Stepwise swaps in a minibinder against a MaoC family dehydratase

The target is a MaoC family dehydratase from the Terrabacteria group.

Target sequence: MGRLEERVSDPLVSRDLIGRQSDEVLVEIERGAIRKFAEAVGDTTEACLRGELAPPTFPTTIRIPIPGVTYDLSRVLHGGQEYRFERPIRAGDRLRCRTRLQDVYQREGRLGVMTFLIIELEGRDANGERVFSGRSTVIVR

Starting binder sequence: MNEYWFLVIFRDGDKIKGKAKKAKTKNPDLLHVNVGEGEVLEVGIGLSEEEILEELKRAKEELKMTDEEYAKIAELVESL

In silico complex, binder last:
């Protein structure tokens, strides 16, 4: 008999949610948002400081919850992150963005059970062409 | 507060280059290196040198880096 159904015991995030996607969100890339971010990270690139070109980690500002995937932010340890760009993100872009739960698993550590969430983020232009993608590891204690 | 390895892979002219740093921070989302006129291709943030070197290996395949380009970037990460 399959035991996988009995293993859905973690109240934080069920493995049944693997593959769950957010709704698509239209993200308008605004000059002011880029400018504030560039100032916050200390970017010295003139185009970034003018808000025309997004600095490298700008996609971290795009946060789209996945239905049913919830956890206590105060207990989060940020794991790895990767972003890939097919082209730069620029002011005036209208990106159709979506997140997806790629995986969830647990590991036993010295501080108890830690839950690992692998979350993908993708942004596409009006023609459906990918502009960027990202993959984040969220570790919950 | 954790220590993070940060890598930005970018195109500068016809070559792929990298800049890397190691930093202890509560806000790894705000990590930054300045690449000037370079076009950012990939960003990696990891909790260890090994994690970032693994990301670099994947980037080598995805971006079709030359062995020389890869080796120079790996050396930067390993020197942190």
């Amino acid at each position: 008999m399959g035991r996988l159904e009995e293993r859905v015991s973690d109240p934080l995030v069920s493995r049944d949610l693997i593959g769950r996607q957010s709704d698509e969100v239209l993200v308008e890339i605004e000059r002011g948002a880029i400018r504030k971010f560039a100032e916050a990270v200390g970017d010295t690139t003139e185009a970034c400081l003018r808000g025309e070109l997004a600095p490298p980690t700008f996609p971290t500002t795009i946060r789209i919850p996945i239905p049913g995937v919830t956890y206590d932010l105060s207990r989060v340890l940020h794991g790895g992150q990767e972003y890939r760009f097919e082209r730069p993100i620029r002011a005036g872009d209208r990106l159709r963005c979506r997140t997806r739960l790629q995986d969830v698993y647990q590991r036993e550590g010295r501080l108890g059970v830690m839950t690992f969430l692998i979350i993908e983020l993708e942004g596409r232009d009006a023609n459906g062409e990918r502009v960027f993608s990202g993959r984040s590891t969220v570790i919950v204690r | 507060m954790n220590e993070y390895w940060f890598l930005v892979i970018f195109r500068d002219g016809d070559k792929i280059k990298g800049k890397a740093k190691k930093a202890k921070t509560k806000n790894p989302d705000l990590l930054h290196v300045n690449v000037g006129e370079g076009e950012v291709l990939e960003v990696g943030i990891g909790l260890s040198e090994e994690e970032i070197l693994e990301e670099l290996k994947r980037a080598k395949e995805e971006l079709k880096m030359t062995d020389e380009e890869y080796a120079k970037i790996a050396e930067l990460v390993e020197s942190l």

Nothing here is measured experimentally; structures and binding effects alike are computational predictions.

1. Q: With binder tyrosine 4 swapped to glutamine and leucine 41 to isoleucine, is binding predicted to be more or less avid than in the starting design? A: Far less avid, so the start remains the incumbent, the design each step builds on. In it, Tyr4 hydrogen-bonds to the backbone of target His78, and Leu41 pairs backbones with target Phe85. The variant cannot be placed reliably, and neither swap can be blamed alone.

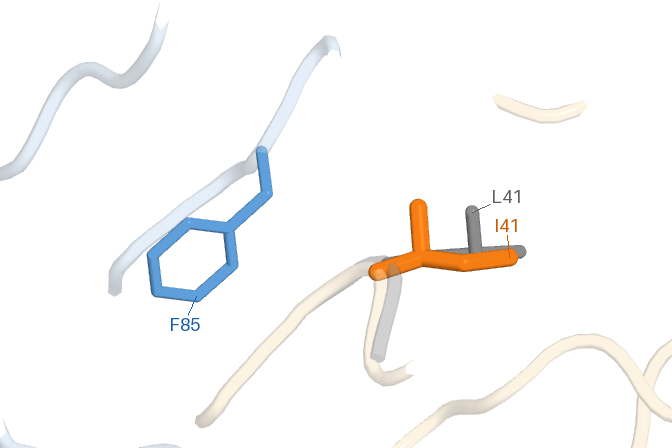
Leucine 41 to isoleucine near target Phe85, overlaid on the incumbent's pose, with the old side chain gray, the new one orange and target residues blue. In every panel, a dashed line is a polar contact in that particular model; some don't hold up in repeat predictions, and the text doesn't count them.

2. Q: Do aspartate 29 to glutamate and leucine 30 to phenylalanine make a stronger or a weaker predicted binder? A: A much weaker one. Binder Glu29 keeps the salt bridge to target Arg63 but loses the hydrogen bond to target Gln81. Phe30, like the leucine, rests against target Phe37 and Val41, while binder Asn34 loses contacts with target Thr44. The larger pair may shift this loop.

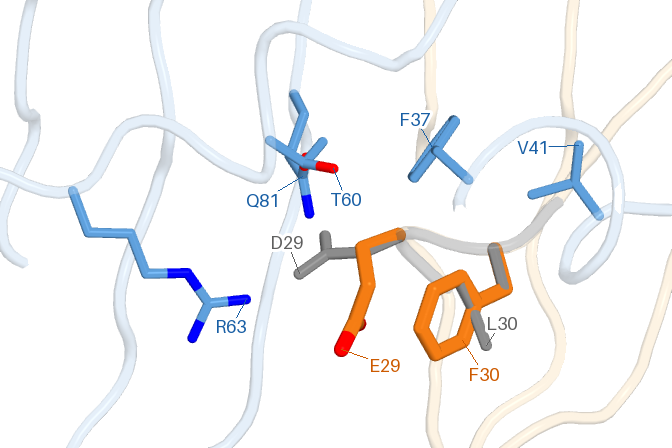
Aspartate 29 to glutamate and leucine 30 to phenylalanine, with target Phe37, Val41, Arg63 and Gln81.

3. Q: In the binder, do valine 40 to alanine and leucine 41 to isoleucine favour or disfavour predicted binding? A: They strongly disfavour it. Valine touches target Pro56 and Phe85, whereas alanine reaches only the proline. Ile41 preserves the backbone pairing, so poorer filling of this nonpolar patch is a plausible cause.

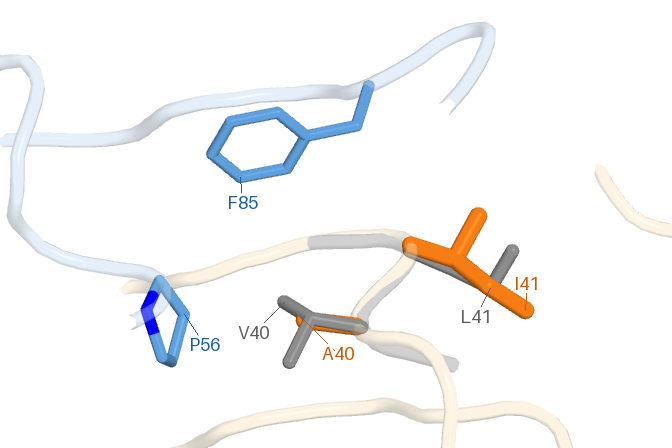
Valine 40 to alanine and leucine 41 to isoleucine, with target Pro56 and Phe85.

4. Q: Do leucine 30 to methionine and glutamate 62 to aspartate help or hurt the binder's predicted affinity? A: They hurt. Met30 stays against target Val41 but trades target Phe37 for Ala40, and binder Asn34 loses contacts with target Thr44. Asp62 retains the salt bridge to target Arg84, which tentatively points to the loop changes.

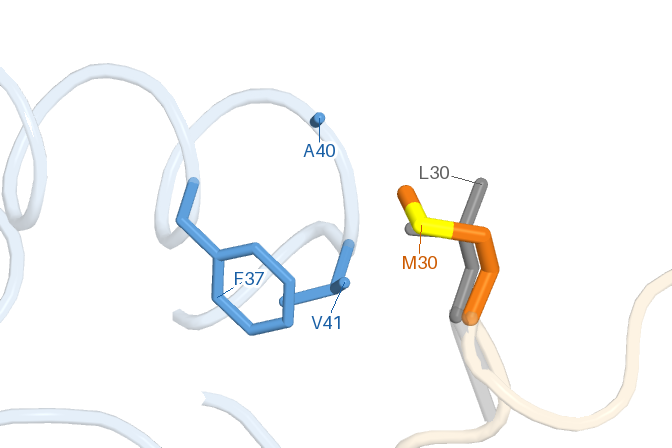
Leucine 30 to methionine, with target Phe37, Ala40 and Val41.

5. Q: Should leucine 30 to isoleucine with asparagine 34 to arginine count as a predicted gain for the binder? A: No, it is a large loss. Leu30 normally meets target Phe37 and Val41, and Asn34 hydrogen-bonds to target Thr44. A long arginine may not reproduce those close bonds, but the variant has no dependable pose to check.

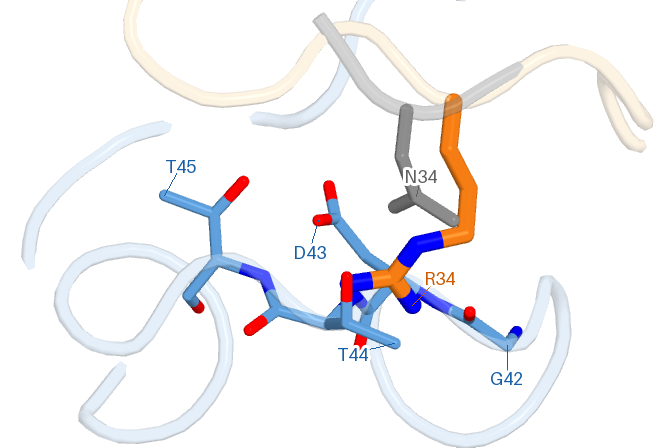
Asparagine 34 to arginine, overlaid on the incumbent's pose near target Asp43, Thr44 and Thr45.

6. Q: Is a binder with aspartate 29 to tyrosine and valine 40 to leucine expected to bind more or less avidly? A: Far less avidly. Tyrosine removes the charge that pairs with target Arg63, and leucine changes the shape offered to target Pro56 and Phe85. The modelled placement is too uncertain to show what replaces those contacts.

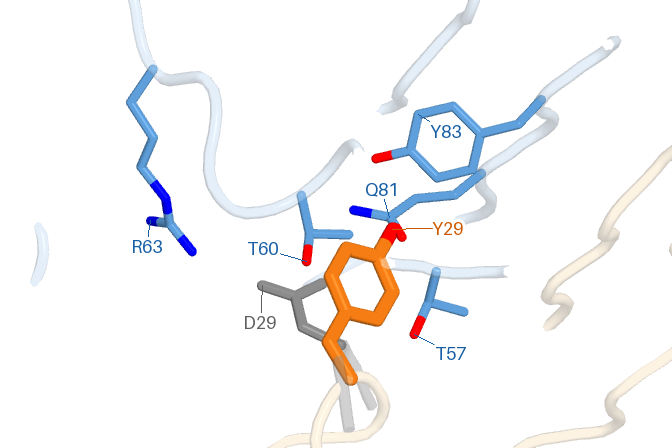
Aspartate 29 to tyrosine, overlaid on the incumbent's pose near target Thr60, Arg63 and Gln81.

7. Q: Which better describes the prediction for leucine 47 to arginine with arginine 58 to histidine, a stronger binder or a weaker one? A: A much weaker one. Leu47 lies against target Gly79, whereas Arg47 only grazes target His78. On the binder's helix, His58 gives up the salt bridge to target Glu82. Either loss could matter.

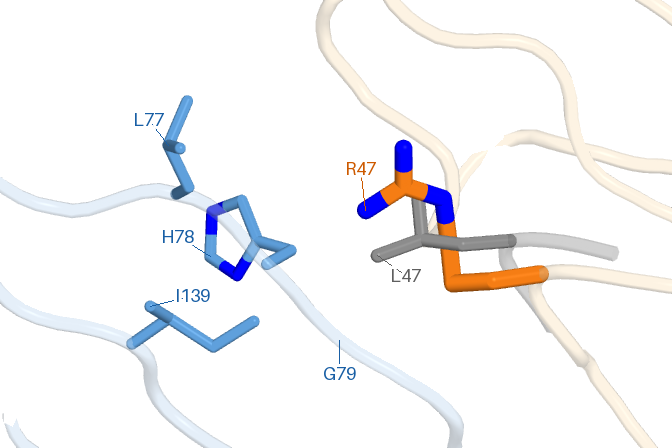
Leucine 47 to arginine, with target Leu77, His78, Gly79 and Ile139.

8. Q: Would you say the binder swaps valine 43 to arginine and isoleucine 45 to glutamate favour or disfavour computed binding? A: They disfavour it heavily. The original residues pair backbones with target Tyr83 and Gln81, strand to strand, and Val43 also contacts target Pro56. No reliable pose emerges, but burying charges along this seam is probably costly.

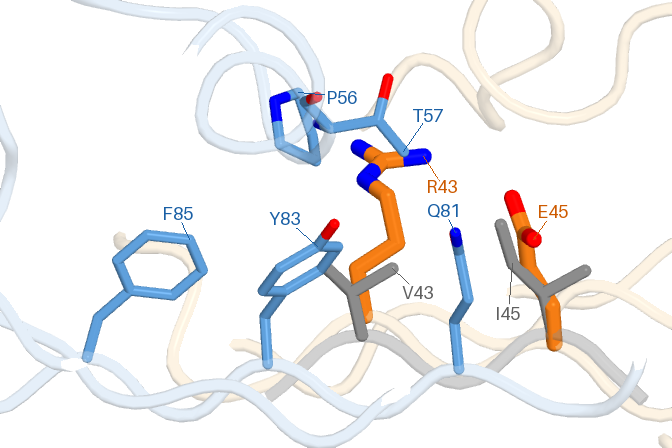
Valine 43 to arginine and isoleucine 45 to glutamate, overlaid on the incumbent's pose near target Pro56, Gln81 and Tyr83.

9. Q: Do leucine 47 to glutamate and glutamate 62 to proline help or hurt the binder's modelled affinity? A: They hurt badly. The swaps remove a nonpolar side chain from target Gly79 and a salt-bridge partner from target Arg84. Proline may also disrupt the binder's helix, though there is no trustworthy complex to inspect.

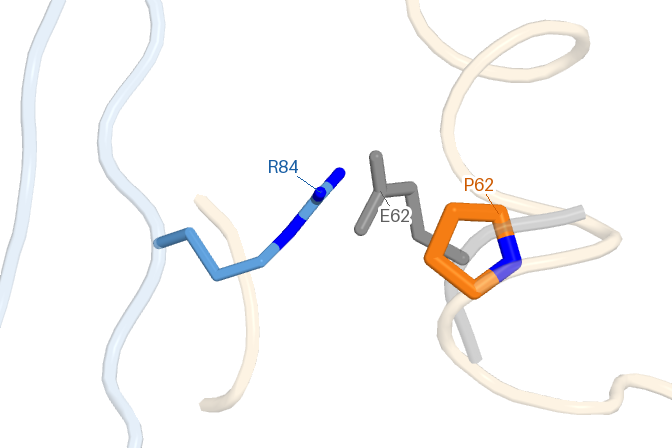
Glutamate 62 to proline, overlaid on the incumbent's pose near target Arg84.

10. Q: Is a binder with valine 40 to tyrosine and leucine 41 to isoleucine predicted to gain binding? A: Yes, and it becomes the incumbent. Tyr40 keeps valine's contacts with target Pro56 and Phe85, adds Ala54, Pro55 and Pro88, and hydrogen-bonds to the target backbone at Ala54 and Ile89. Ile41 pairs as leucine does. Step 3 differs only in having alanine at 40, so tyrosine is the better of those two, probably because its ring fills the patch while its hydroxyl finds polar partners.

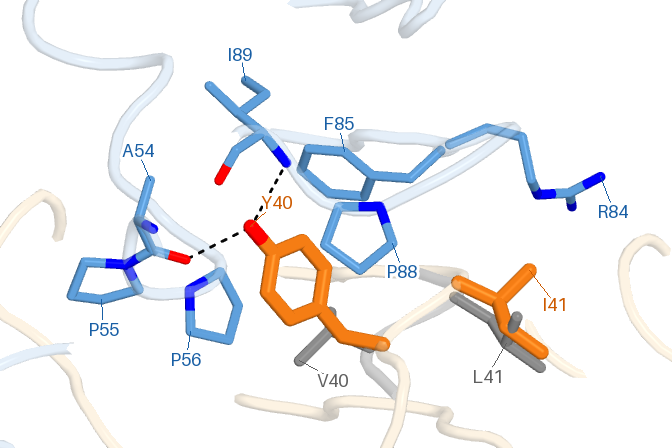
Valine 40 to tyrosine and leucine 41 to isoleucine, with target Ala54, Pro56, Phe85, Pro88 and Ile89.

11. Q: With proline 28 to valine and leucine 47 to valine, is the binder predicted to bind more or less avidly than the new incumbent? A: Less avidly. The valines keep the respective contacts with target His78 and Gly79, but binder Asp29 loses its packing against target Thr60, and binder Leu30 slips from target Val41 to Ala40. Proline's rigidity may help position this loop.

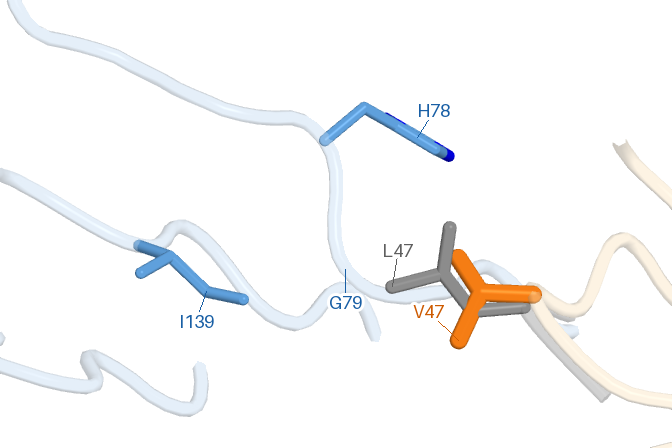
Leucine 47 to valine, with target His78, Gly79 and Ile139.

12. Q: Do glutamate 37 to threonine and glutamate 62 to lysine give a stronger or a weaker computed binder? A: A weaker one. Binder position 37 has no lasting target contact either way. Lys62 puts a positive charge beside target Arg84 in place of a salt bridge, making repulsion the likely explanation.

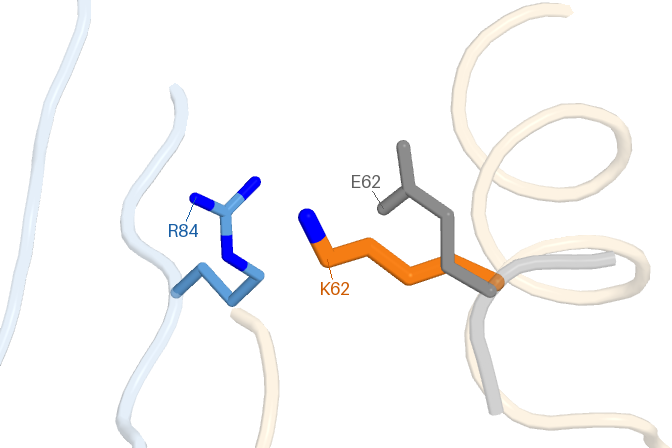
Glutamate 62 to lysine, with target Arg84.

13. Q: Do the binder swaps histidine 32 to phenylalanine and glutamate 37 to aspartate favour or disfavour predicted binding? A: They disfavour it. Phe32 keeps target Val41 but exchanges target Asp43 for Thr44 and Pro56, while position 37 still makes no steady contact. Binder Asn34 loses a hydrogen bond to target Thr44, yet other contacts appear, so the cause is unclear.

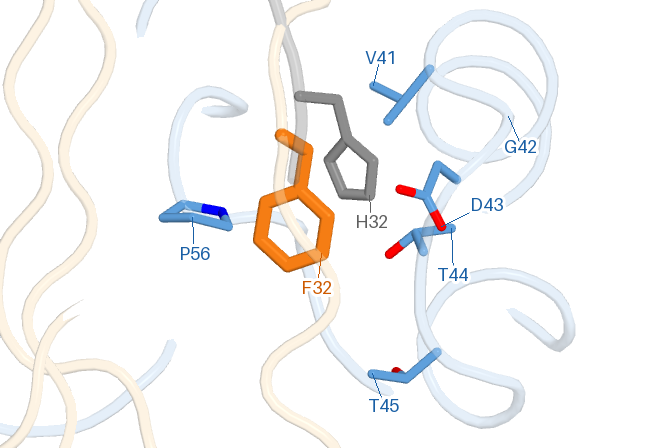
Histidine 32 to phenylalanine, with target Val41, Asp43, Thr44 and Pro56.

14. Q: Do glutamate 42 to alanine and glycine 44 to lysine help or hurt the binder's predicted affinity? A: They help, and both join the incumbent. Glu42 bridges to target Arg84 but sits near the like charge of target Glu82; Ala42 simply rests against the arginine. Where glycine only brushes target Gln81, Lys44 forms a salt bridge with Glu82. Binder Glu55 also picks up a bridge to Arg84. Better charge matching probably explains the pair's gain.

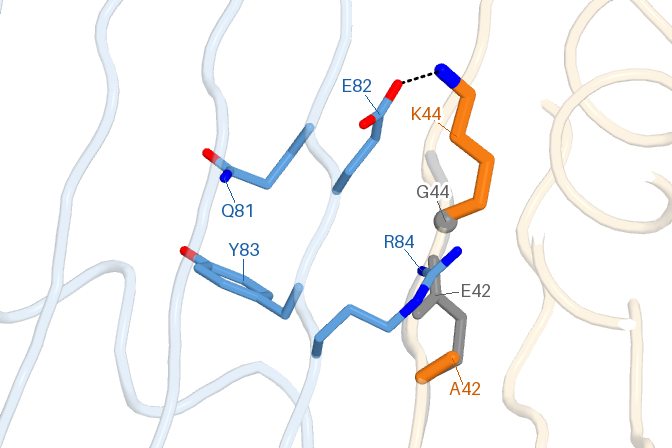
Glutamate 42 to alanine and glycine 44 to lysine, with target Gln81, Glu82 and Arg84.

15. Q: Should aspartate 29 to leucine with leucine 30 to phenylalanine be considered a predicted gain for the binder? A: No, it is about neutral, and the incumbent stays. Leu29 trades hydrogen bonds to target Thr60 and His78 for packing against target His78 and Gln81. Phe30 leaves target Val41 for Phe37 and Thr60. New packing may offset the lost bonds.

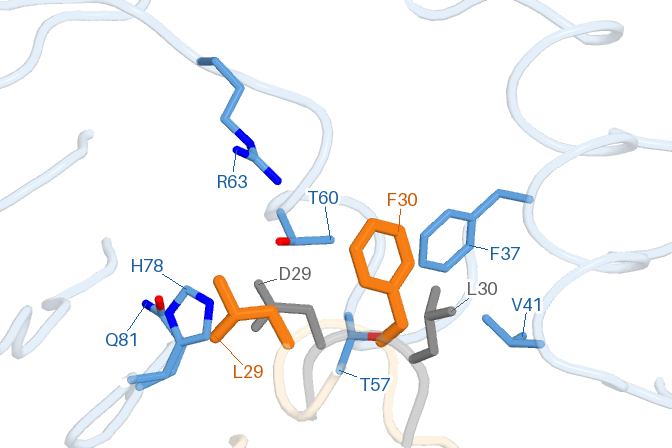
Aspartate 29 to leucine and leucine 30 to phenylalanine, with target Phe37, Val41, Thr60, His78 and Gln81.

16. Q: Is a binder with tryptophan 5 to tyrosine and tyrosine 40 to valine expected to bind more or less avidly? A: About equally avidly, and neither swap is kept. Neither residue at position 5 steadily touches the target. Val40 loses tyrosine's hydrogen bonds and retains only target Pro56 and Phe85. Binder Leu30 and His32 regain target Phe37 and Pro56 respectively, perhaps compensating, so Tyr40 appears dispensable in this setting.

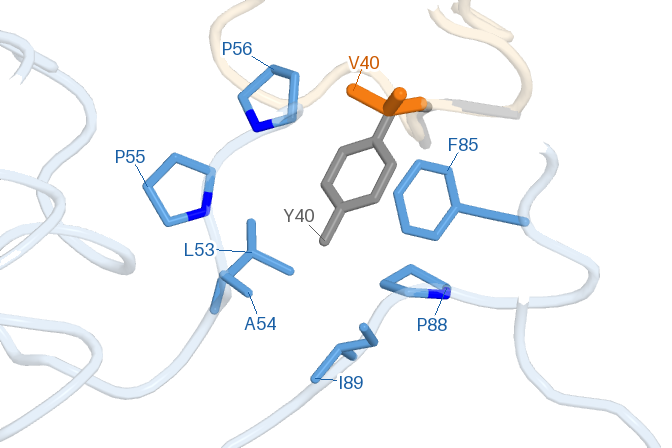
Tyrosine 40 to valine, with target Ala54, Pro56, Phe85 and Ile89.

17. Q: Do aspartate 29 to glutamine and isoleucine 41 to threonine yield a stronger or a weaker predicted binder? A: Neither; it is roughly equivalent, and the incumbent stands. Gln29 still touches target Thr60 but drops the hydrogen bonds to it and to target His78. Thr41 keeps the bond to target Phe85, which uses only backbone atoms.

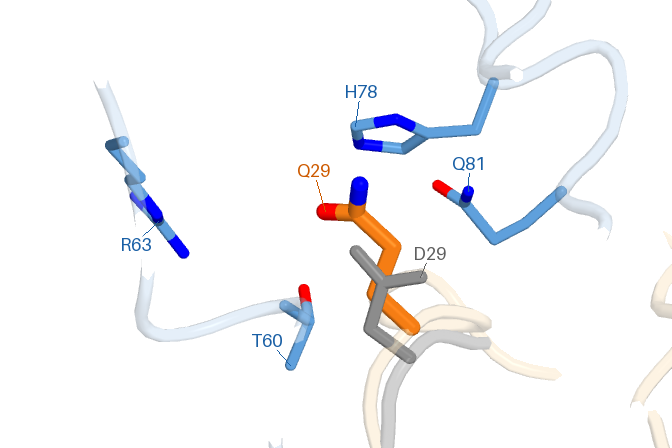
Aspartate 29 to glutamine, with target Thr60, Arg63, His78 and Gln81.

18. Q: In the binder, do tyrosine 4 to phenylalanine and asparagine 34 to tyrosine favour or disfavour modelled binding? A: They disfavour it. Phe4 touches target His78 and Tyr34 touches target Thr44, but the original hydrogen bonds to both are gone. Packing alone seems a poor substitute at one or both sites.

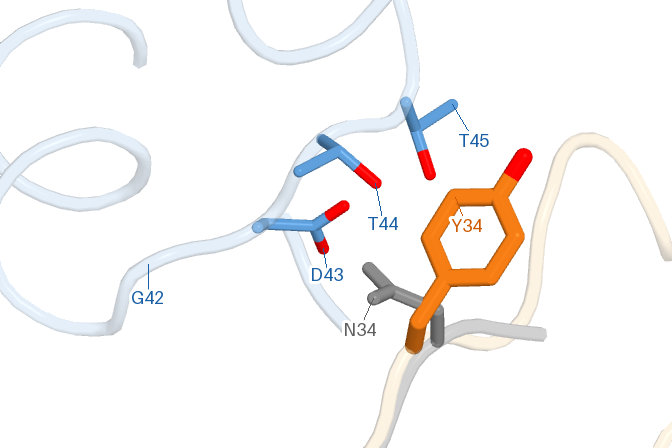
Asparagine 34 to tyrosine, with target Asp43, Thr44 and Thr45.

The best design overall is the incumbent from step 14, predicted to bind far better than the start, with a confidently modelled interface. It carries valine 40 to tyrosine, leucine 41 to isoleucine, glutamate 42 to alanine and glycine 44 to lysine.

Final binder sequence: MNEYWFLVIFRDGDKIKGKAKKAKTKNPDLLHVNVGEGEYIAVKIGLSEEEILEELKRAKEELKMTDEEYAKIAELVESL

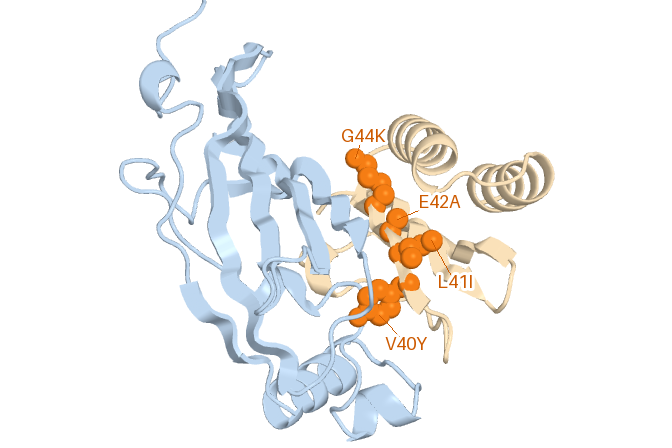
The whole final complex, with the target pale blue, the binder pale orange and side chains that differ from the start as orange spheres.

Against this target, the predictions favour a binder strand whose positions 41, 43 and 45 pair backbones with target Phe85, Tyr83 and Gln81. Binder position 41 accepts isoleucine or threonine, while 43 and 45 appear best left nonpolar. Position 40 should cover target Pro56 and Phe85: tyrosine reaches furthest, valine can suffice, and alanine seems too small.

They also favour matched charges, with binder Lys44 and Arg58 facing target Glu82, an acid at 62 facing target Arg84, and a small neutral residue at 42. Around the strand, they favour keeping binder Tyr4 and Asn34 for hydrogen bonds to target His78 and Thr44, along with binder Pro28, His32 and Leu47. Binder positions 29 and 30 tolerate some change in the final design, although every variant altering them in the starting design fares worse.

The swaps to avoid are those that put charges at binder positions 43, 45 or 47, lysine or proline at 62, or bulky residues at 34. Because all swaps come in pairs, these single-position preferences remain inferences.